Mutating a minibinder against a DUF1579 domain-containing protein

A lone tyrosine stands out at this site on a DUF1579 domain-containing protein from Deinococcus. It shares a surface of strands and loops with small, hydrophobic and charged side chains, and facing that surface is a helical minibinder of 87 residues. Every structure and binding outcome here is a prediction drawn from a modeled interface, and none is measured.

Target sequence: MSEHDFDFLHGNWVIQNRRLRDRLVGSQDWEEFQTVARVRPALGSLGNVEDINRPDGTPLGLTVRAFERAAQRWTIQWIGASDGAFQSPMTGTFTAGVGTFYGDDEWKGQPCRCRFTWQVLSPSEAHWEQALSTDGGVGWETNWTMDFRRSGSRA

Starting binder sequence: QPLTPIEREGRRDPEARRRAERTLEELAASLRRTIAAYKRSGSPEDRAEAVAGYDSLATFRRRAARRYAVPDRPEYDDPLREFFRLQ

Backbone model:
């Protein structure tokens, strides 16, 4: 773990999204859509901001990430463009380019634990997924995956 | 399950496979250390570190197998089984 763990993410990305239409019911009904992201460093070396849009430029949200040196951990927080609402923070660390982050959440009144998993695959590829657990982290249902491919890498 | 275009591409990339194997080795070594720490202390904090390590290794191993055709190996599987037995 280090303050450089998210340096791979700086720049511009096209993202292939797969998202479950209904969560925590054993559904396999996935939607697919593209997004684009721009990630820039912030707070010197300690953080970054991700600006996420549809391909036509419509804003979807912001993600902020910060590394706390004393705790040696990252905090990640999403803000949706539809209402500006800050979602609950996710905290975690990286090992060997794989990061796992946890937070508490709720889905349609059901308390759950949320997990993000980041996987750095190459200089031009990364994977993110979100999963929920209703049994304290024993079982997990993945409900959203993002496959990042760097854009403008030819320039 | 049929392979996606991204998975087909990755399976033909030997450098990506070598990187994935190195990552698996490091994740497995890290999980062994966090399991040992949890066994010594029994603390909730050490358990949480081992849980995070288990999840990281388990999720990445599935991706490495599918995306890069990395075979299962005892080096990766043994610490997963060990932690699972502790739960």
């Amino acid at each position: 773990m280090s303050e450089h763990d998210f340096d791979f993410l700086h720049g511009n990305w096209v993202i292939q999204n797969r998202r479950l239409r209904d969560r925590l019911v054993g559904s396999q009904d996935w939607e697919e859509f593209q997004t684009v992201a721009r990630v820039r460093p912030a707070l010197g070396s300690l953080g970054n901001v991700e600006d996420i849009n549809r391909p036509d430029g419509t804003p979807l949200g912001l993600t902020v990430r910060a590394f706390e040196r004393a705790a040696q951990r990252w905090t990640i927080q999403w803000i949706g463009a539809s209402d500006g609402a800050f979602q609950s923070p996710m905290t975690g660390t990286f090992t060997a380019g794989v990061g796992t982050f946890y937070g508490d959440d709720e889905w349609k009144g059901q308390p759950c634990r949320c997990r993000f998993t980041w996987q750095v695959l190459s200089p031009s590829e990364a994977h993110w997924e979100q999963a929920l657990s209703t049994d304290g982290g024993v079982g997990w249902e993945t409900n959203w995956t993002m496959d990042f491919r760097r854009s403008g890498s030819r320039a | 399950q049929p392979l996606t275009p991204i998975e087909r591409e990755g399976r033909r990339d030997p450098e990506a496979r070598r990187r994935a194997e190195r990552t698996l080795e490091e994740l497995a070594a890290s999980l062994r250390r966090t399991i040992a720490a949890y066994k010594r202390s029994g603390s909730p904090e050490d358990r949480a570190e081992a849980v995070a390590g288990y999840d990281s290794l388990a999720t990445f191993r599935r991706r490495a197998a599918r995306r890069y055709a990395v075979p299962d190996r005892p080096e990766y599987d043994d610490p997963l089984r060990e932690f699972f037995r502790l739960q």

The binder's second helix lies against target Thr95, Ala96 and Val98, while its third crosses the strands bearing target Tyr102, Arg115 and Gln119. Each variant is made from the running best, which at first is this starting design.

Suppose that the variant with binder Arg19 to Val binds about as well as the running best. True or false? Prediction: true. In the second helix, Arg19 rests against target Ser122, whereas valine finds no lasting partner, so that contact seems to be worth little. The mutation is not kept.

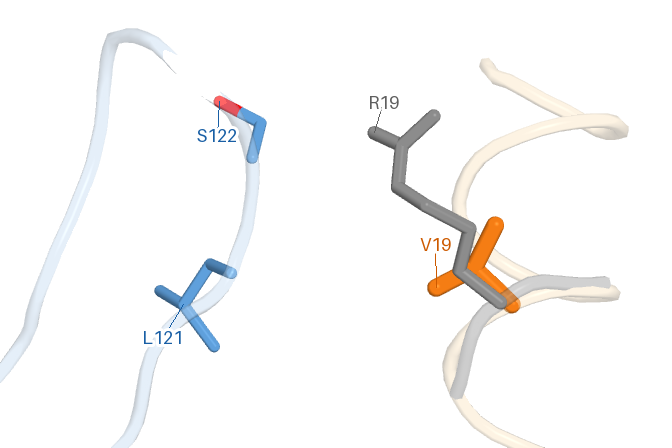
Binder Arg19 to Val near target Leu121 and Ser122, with the old side chain gray, the new one orange and target residues blue. Each close-up shows one of several predicted models, with close polar atoms joined by dashes; the discussion ignores those that don't recur across predictions.

What is binder Tyr68 to Arg likely to do to binding? Prediction: diminish it. This third-helix tyrosine only grazes target Leu121 and Glu125. Arginine could in principle pair with the glutamate, but the variant cannot be placed reliably on the target, so contacts leave the loss unexplained.

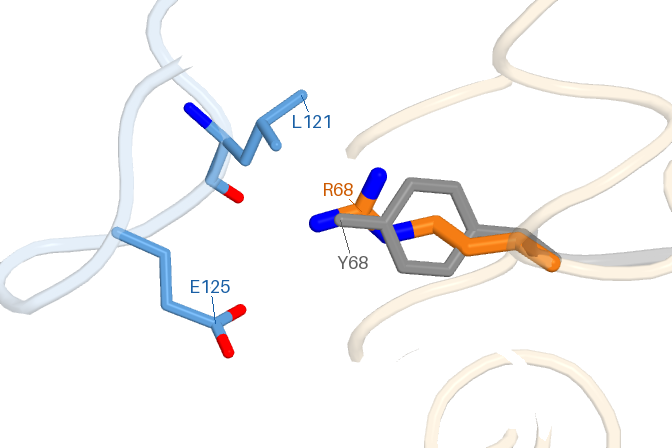
Binder Tyr68 to Arg, overlaid on the earlier pose beside target Leu121 and Glu125.

Do binder Ile6 to His and Ser30 to Tyr together improve complementarity? Prediction: no, binding worsens. Ile6, in the first helix, has no steady contact, and Ser30, in the second, just brushes target Thr95. The variant's position is uncertain, and either mutation could be responsible.

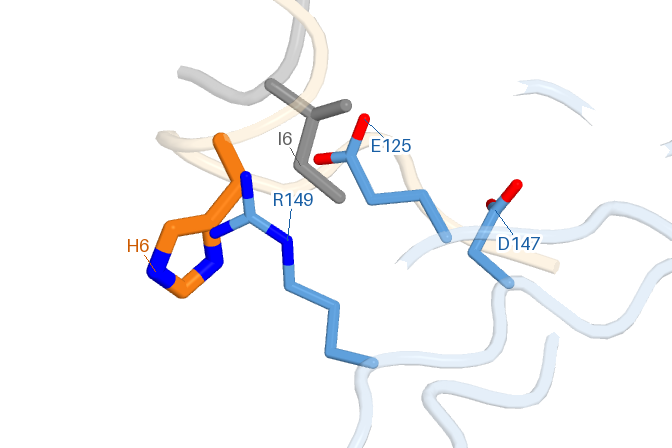
Binder Ile6 to His, overlaid on the earlier pose near target Glu125, Asp147 and Arg149.

If the running best acquires Glu9 to Trp and Leu27 to Thr, which way does binding move? Prediction: downward, most likely. Glu9 in the first helix has no regular partner, but Leu27 in the second nestles against target Thr95, Ala96 and Val98. No dependable complex emerges. A shorter, more polar threonine may cover that patch poorly, though the tryptophan could also contribute.

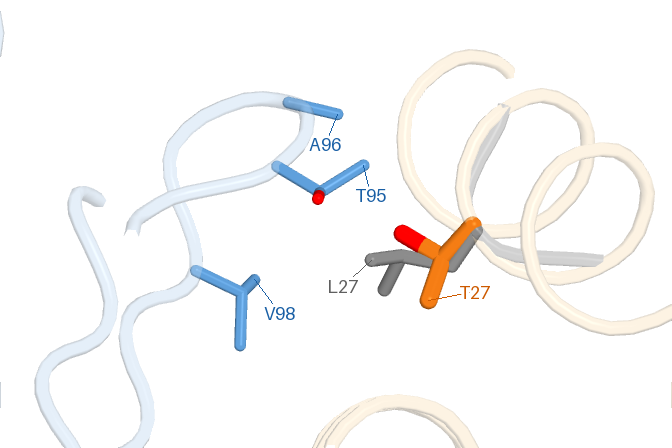
Binder Leu27 to Thr, set on the earlier pose against target Thr95, Ala96 and Val98.

Can you tell whether binder Asp55 to Asn with Arg63 to His damages the interface? Prediction: yes, binding likely suffers. Both sit in the third helix. Asp55 hydrogen-bonds to target Tyr102 and forms a salt bridge with Arg115. Binder Arg63 hydrogen-bonds to target Gln119 and His127, leans on Leu121 and pairs with Glu129. Removing both charges plausibly costs these salt bridges, but the variant has no trustworthy placement and the two effects cannot be separated.

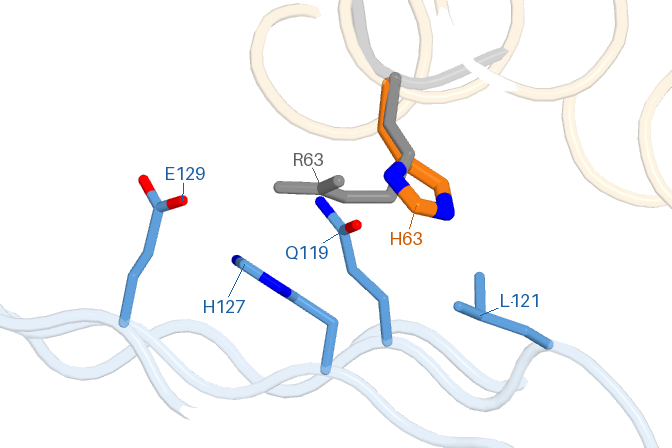
Binder Arg63 to His, overlaid on the earlier pose among target Gln119, Leu121, His127 and Glu129.

True or false: changing binder Glu26 to Val leaves binding about equal? Prediction: false, the variant binds worse. Glu26 lies against Ala96 in a target loop, and with valine the binding arrangement is unresolved. A short, branched side chain may lack the reach, or suit the second helix less well.

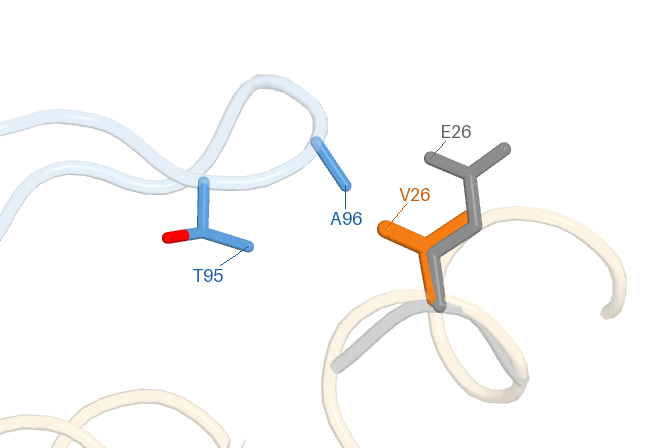
Binder Glu26 to Val, set on the earlier pose beside target Thr95 and Ala96.

What should we expect binder Ser56 to Asp to do to binding? Prediction: likely weaken it. From the third helix, serine hydrogen-bonds to target Thr100. The variant finds no convincing fit, perhaps because aspartate cannot donate a hydrogen bond and brings a charge that is costly to shield from water.

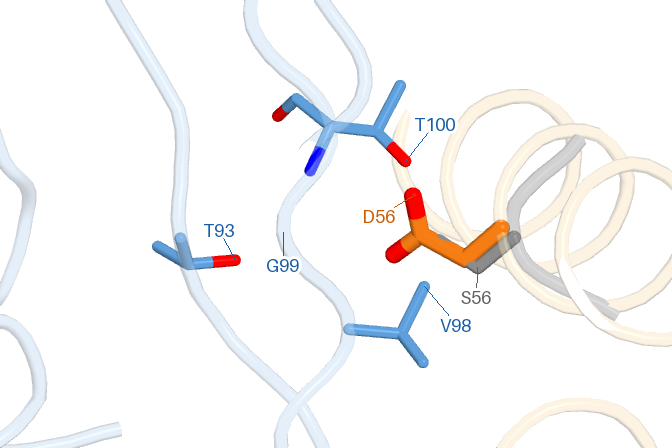
Binder Ser56 to Asp, overlaid on the earlier pose near target Val98, Gly99 and Thr100.

Does binder Phe60 to Glu with Arg67 to Lys make the surfaces match better? Prediction: no, binding declines. In the third helix, Phe60 covers target Val98 and Gln119, while binder Arg67 pairs with target Glu125, close to the like charge of Arg149. The new contacts are uncertain. Trading an aromatic ring for an acid looks more disruptive than exchanging two bases, but neither mutation is tested alone.

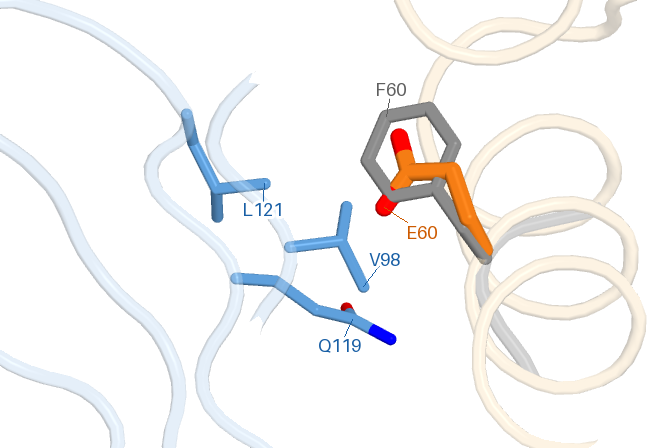
Binder Phe60 to Glu, set on the earlier pose against target Val98, Gln119 and Leu121.

Imagine that the running best takes on Ser30 to His. Where does binding go? Prediction: upward, by a large margin. Serine hardly reaches target Thr95, whereas histidine settles against it, so the ring probably fills space that serine leaves empty. The earlier tyrosine may be too bulky here, or may be let down by its companion mutation. The His30 variant becomes the running best.

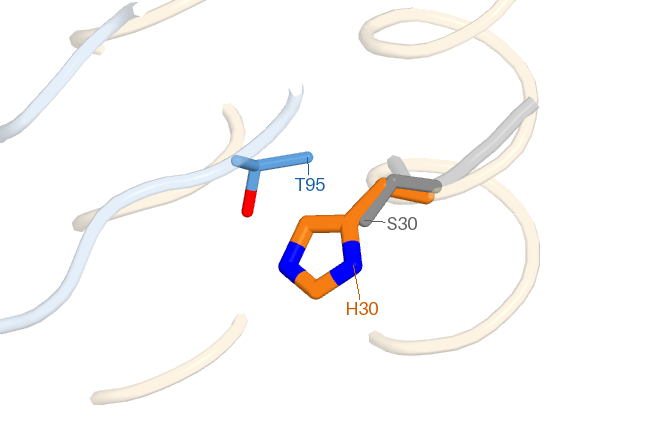
Binder Ser30 to His beside target Thr95.

Would you say that binder His30 to Asp harms the interface? Prediction: yes, binding likely suffers badly. The ring against target Thr95 is gone, and no reliable complex remains. A short, charged side chain appears to be a poor substitute for that packing, and His30 stays.

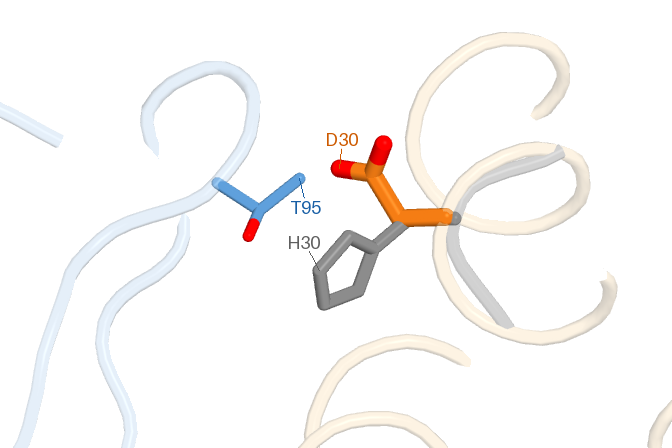
Binder His30 to Asp, overlaid on the earlier pose beside target Thr95.

Here is a claim: the variant with binder Glu26 to Ser and the running best bind about equally. True or false? Prediction: false, the variant binds far worse. Its placement is doubtful, so nothing can be seen to replace glutamate's contact with target Ala96. Serine and valine are both shorter than glutamate and less favorable in a helix, which suggests that reach or helix stability matters here.

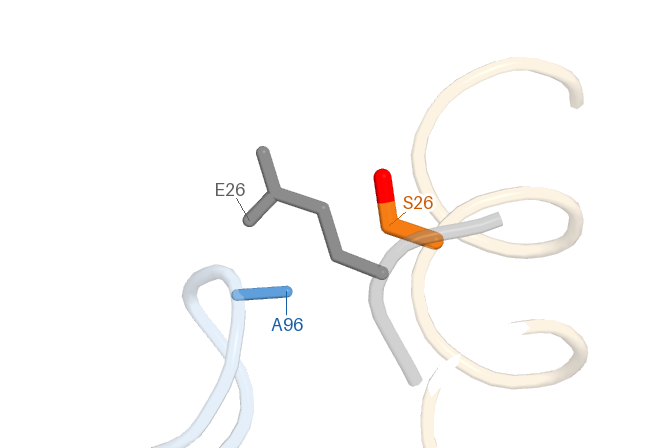
Binder Glu26 to Ser beside target Ala96.

What are binder Thr23 to Ile and Ala52 to Thr likely to do to binding? Prediction: enhance it. In the second helix, Ile23 keeps threonine's light touch on target Ala96 and Val98 and extends it to Val120 and Leu121. In the third, Thr52 presses on target Thr100 and Tyr102, which alanine only skims.

The neighbors shift too. Binder Arg19 now meets target Leu121 and hydrogen-bonds to its backbone. Binder Arg63 gains packing against target Gln119 but loses its packing on Leu121 and its hydrogen bond to His127. Fuller coverage may explain the gain, though neither mutation can claim it alone. Both are carried forward.

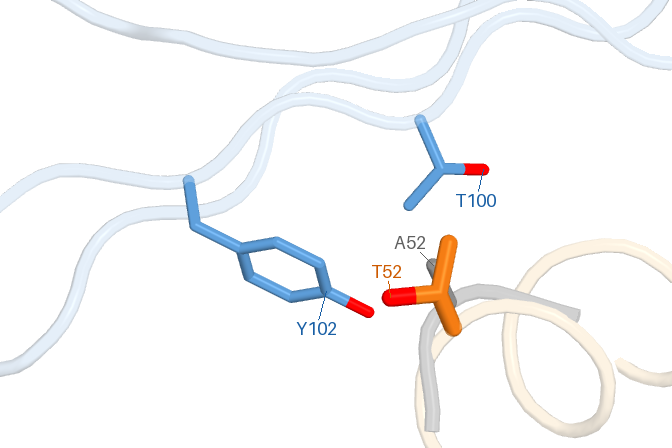
Binder Ala52 to Thr beside target Thr100 and Tyr102.

Does binder Arg63 to Leu improve complementarity with the target? Prediction: yes, binding improves. Arginine at this stage lies against target Gln119 and His127, while leucine sits against Leu121 and His127, where a compact hydrophobic side chain plausibly fits better. Elsewhere, binder Ile6 gains contact with target Arg149 and binder Thr59 hydrogen-bonds to target Gln119, while binder Arg19 and Tyr68 stop packing against target Leu121. Position 63 apparently needs no charge in this setting, and Leu63 joins the running best.

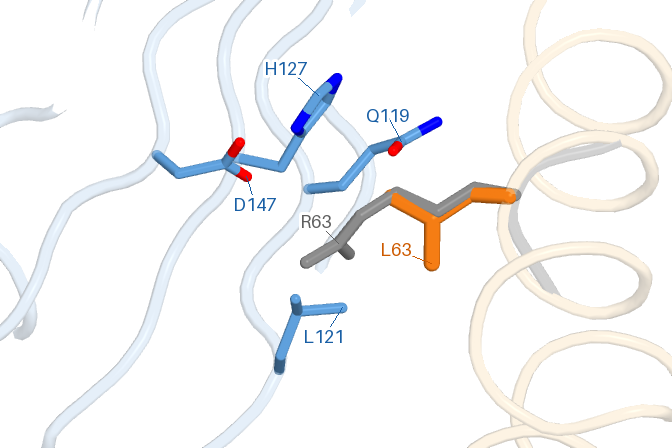
Binder Arg63 to Leu among target Gln119, Leu121, His127 and Asp147.

If the running best picks up Ile23 to Met, in which direction does binding move? Prediction: probably nowhere. Isoleucine's glancing contacts with target Ala96, Val98 and Val120 give way to methionine resting on target Gly97. The trade seems even, and Ile23 is retained.

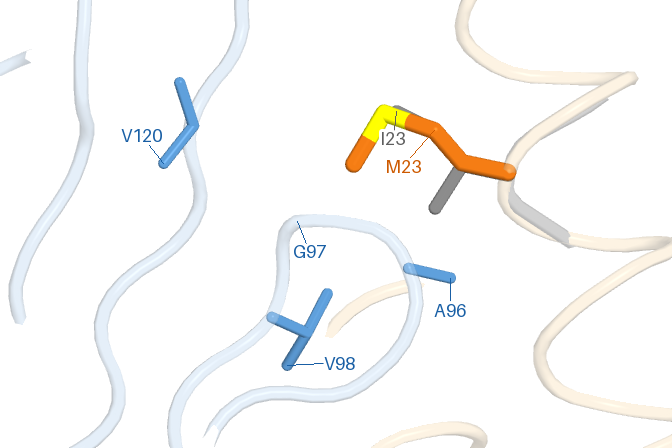
Binder Ile23 to Met near target Ala96, Gly97, Val98 and Val120.

Can you judge whether binder Leu27 to Lys damages the interface? Prediction: yes, binding likely suffers severely. Leucine covers target Thr95, Ala96 and Val98, and with lysine the binder has no clear place on the target. This uncharged patch offers nothing to balance a positive charge. Together with the earlier threonine variant, this suggests a need for a hydrophobic side chain, and Leu27 stays.

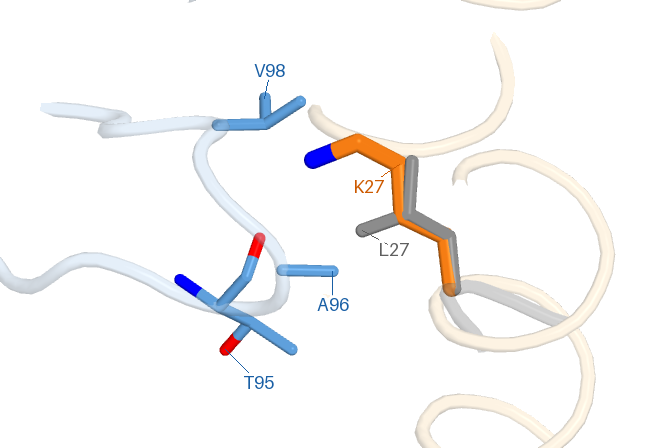
Binder Leu27 to Lys, set on the earlier pose against target Thr95, Ala96 and Val98.

True or false: the variant with binder Thr59 to Glu binds about as well as the running best? Prediction: false, it binds worse. This third-helix threonine hydrogen-bonds to target Gln119 through both backbone and side chain. Glutamate gives that up for packing and a salt bridge with target Arg115, and comes close to the negative charge of target Glu129. Although binder Leu63 also gains contact with target Gln119, the lost bonds and the repulsion probably outweigh the additions. Thr59 stays.

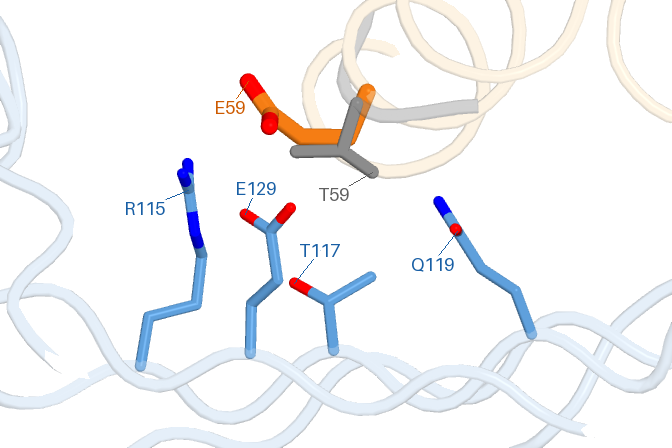
Binder Thr59 to Glu among target Arg115, Thr117, Gln119 and Glu129.

The best design overall carries Thr23 to Ile, Ser30 to His, Ala52 to Thr and Arg63 to Leu. Its interface is modeled with confidence, and it is predicted to bind far better than the start.

Final binder sequence: QPLTPIEREGRRDPEARRRAERILEELAAHLRRTIAAYKRSGSPEDRAEAVTGYDSLATFRRLAARRYAVPDRPEYDDPLREFFRLQ

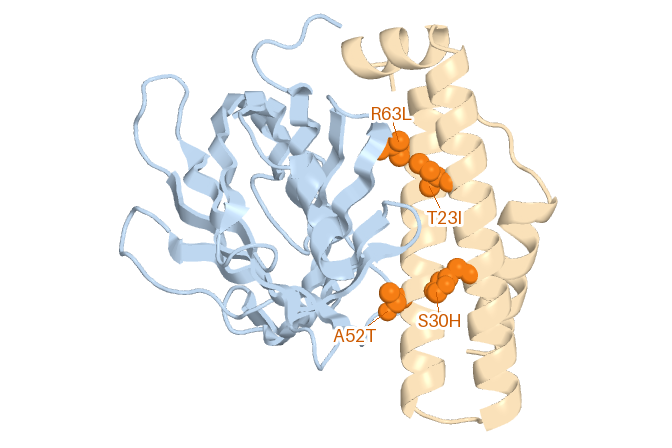
The final complex, with the target pale blue, the binder pale orange and side chains that differ from the start as orange spheres.

What does this target want from a binder? On the second helix, the predictions favor hydrophobic Leu27 over target Thr95, Ala96 and Val98, flanked by the long side chain of binder Glu26 and the ring of His30. On the third, they favor binder Phe60 and Leu63 around target Leu121, with small hydroxyl side chains at 56 and 59 bonding to target Thr100 and Gln119. The favored design also sets Thr52 against target Tyr102 and Asp55 against target Arg115, though these, like Phe60, are only tested in paired mutations. Binder positions 19 and 23 tolerate the single replacements tried. The predictions argue against shortening binder residue 26, placing lysine at 27 or arginine at 68, and introducing acids at 30, 56 or 59, even where a new salt bridge is on offer.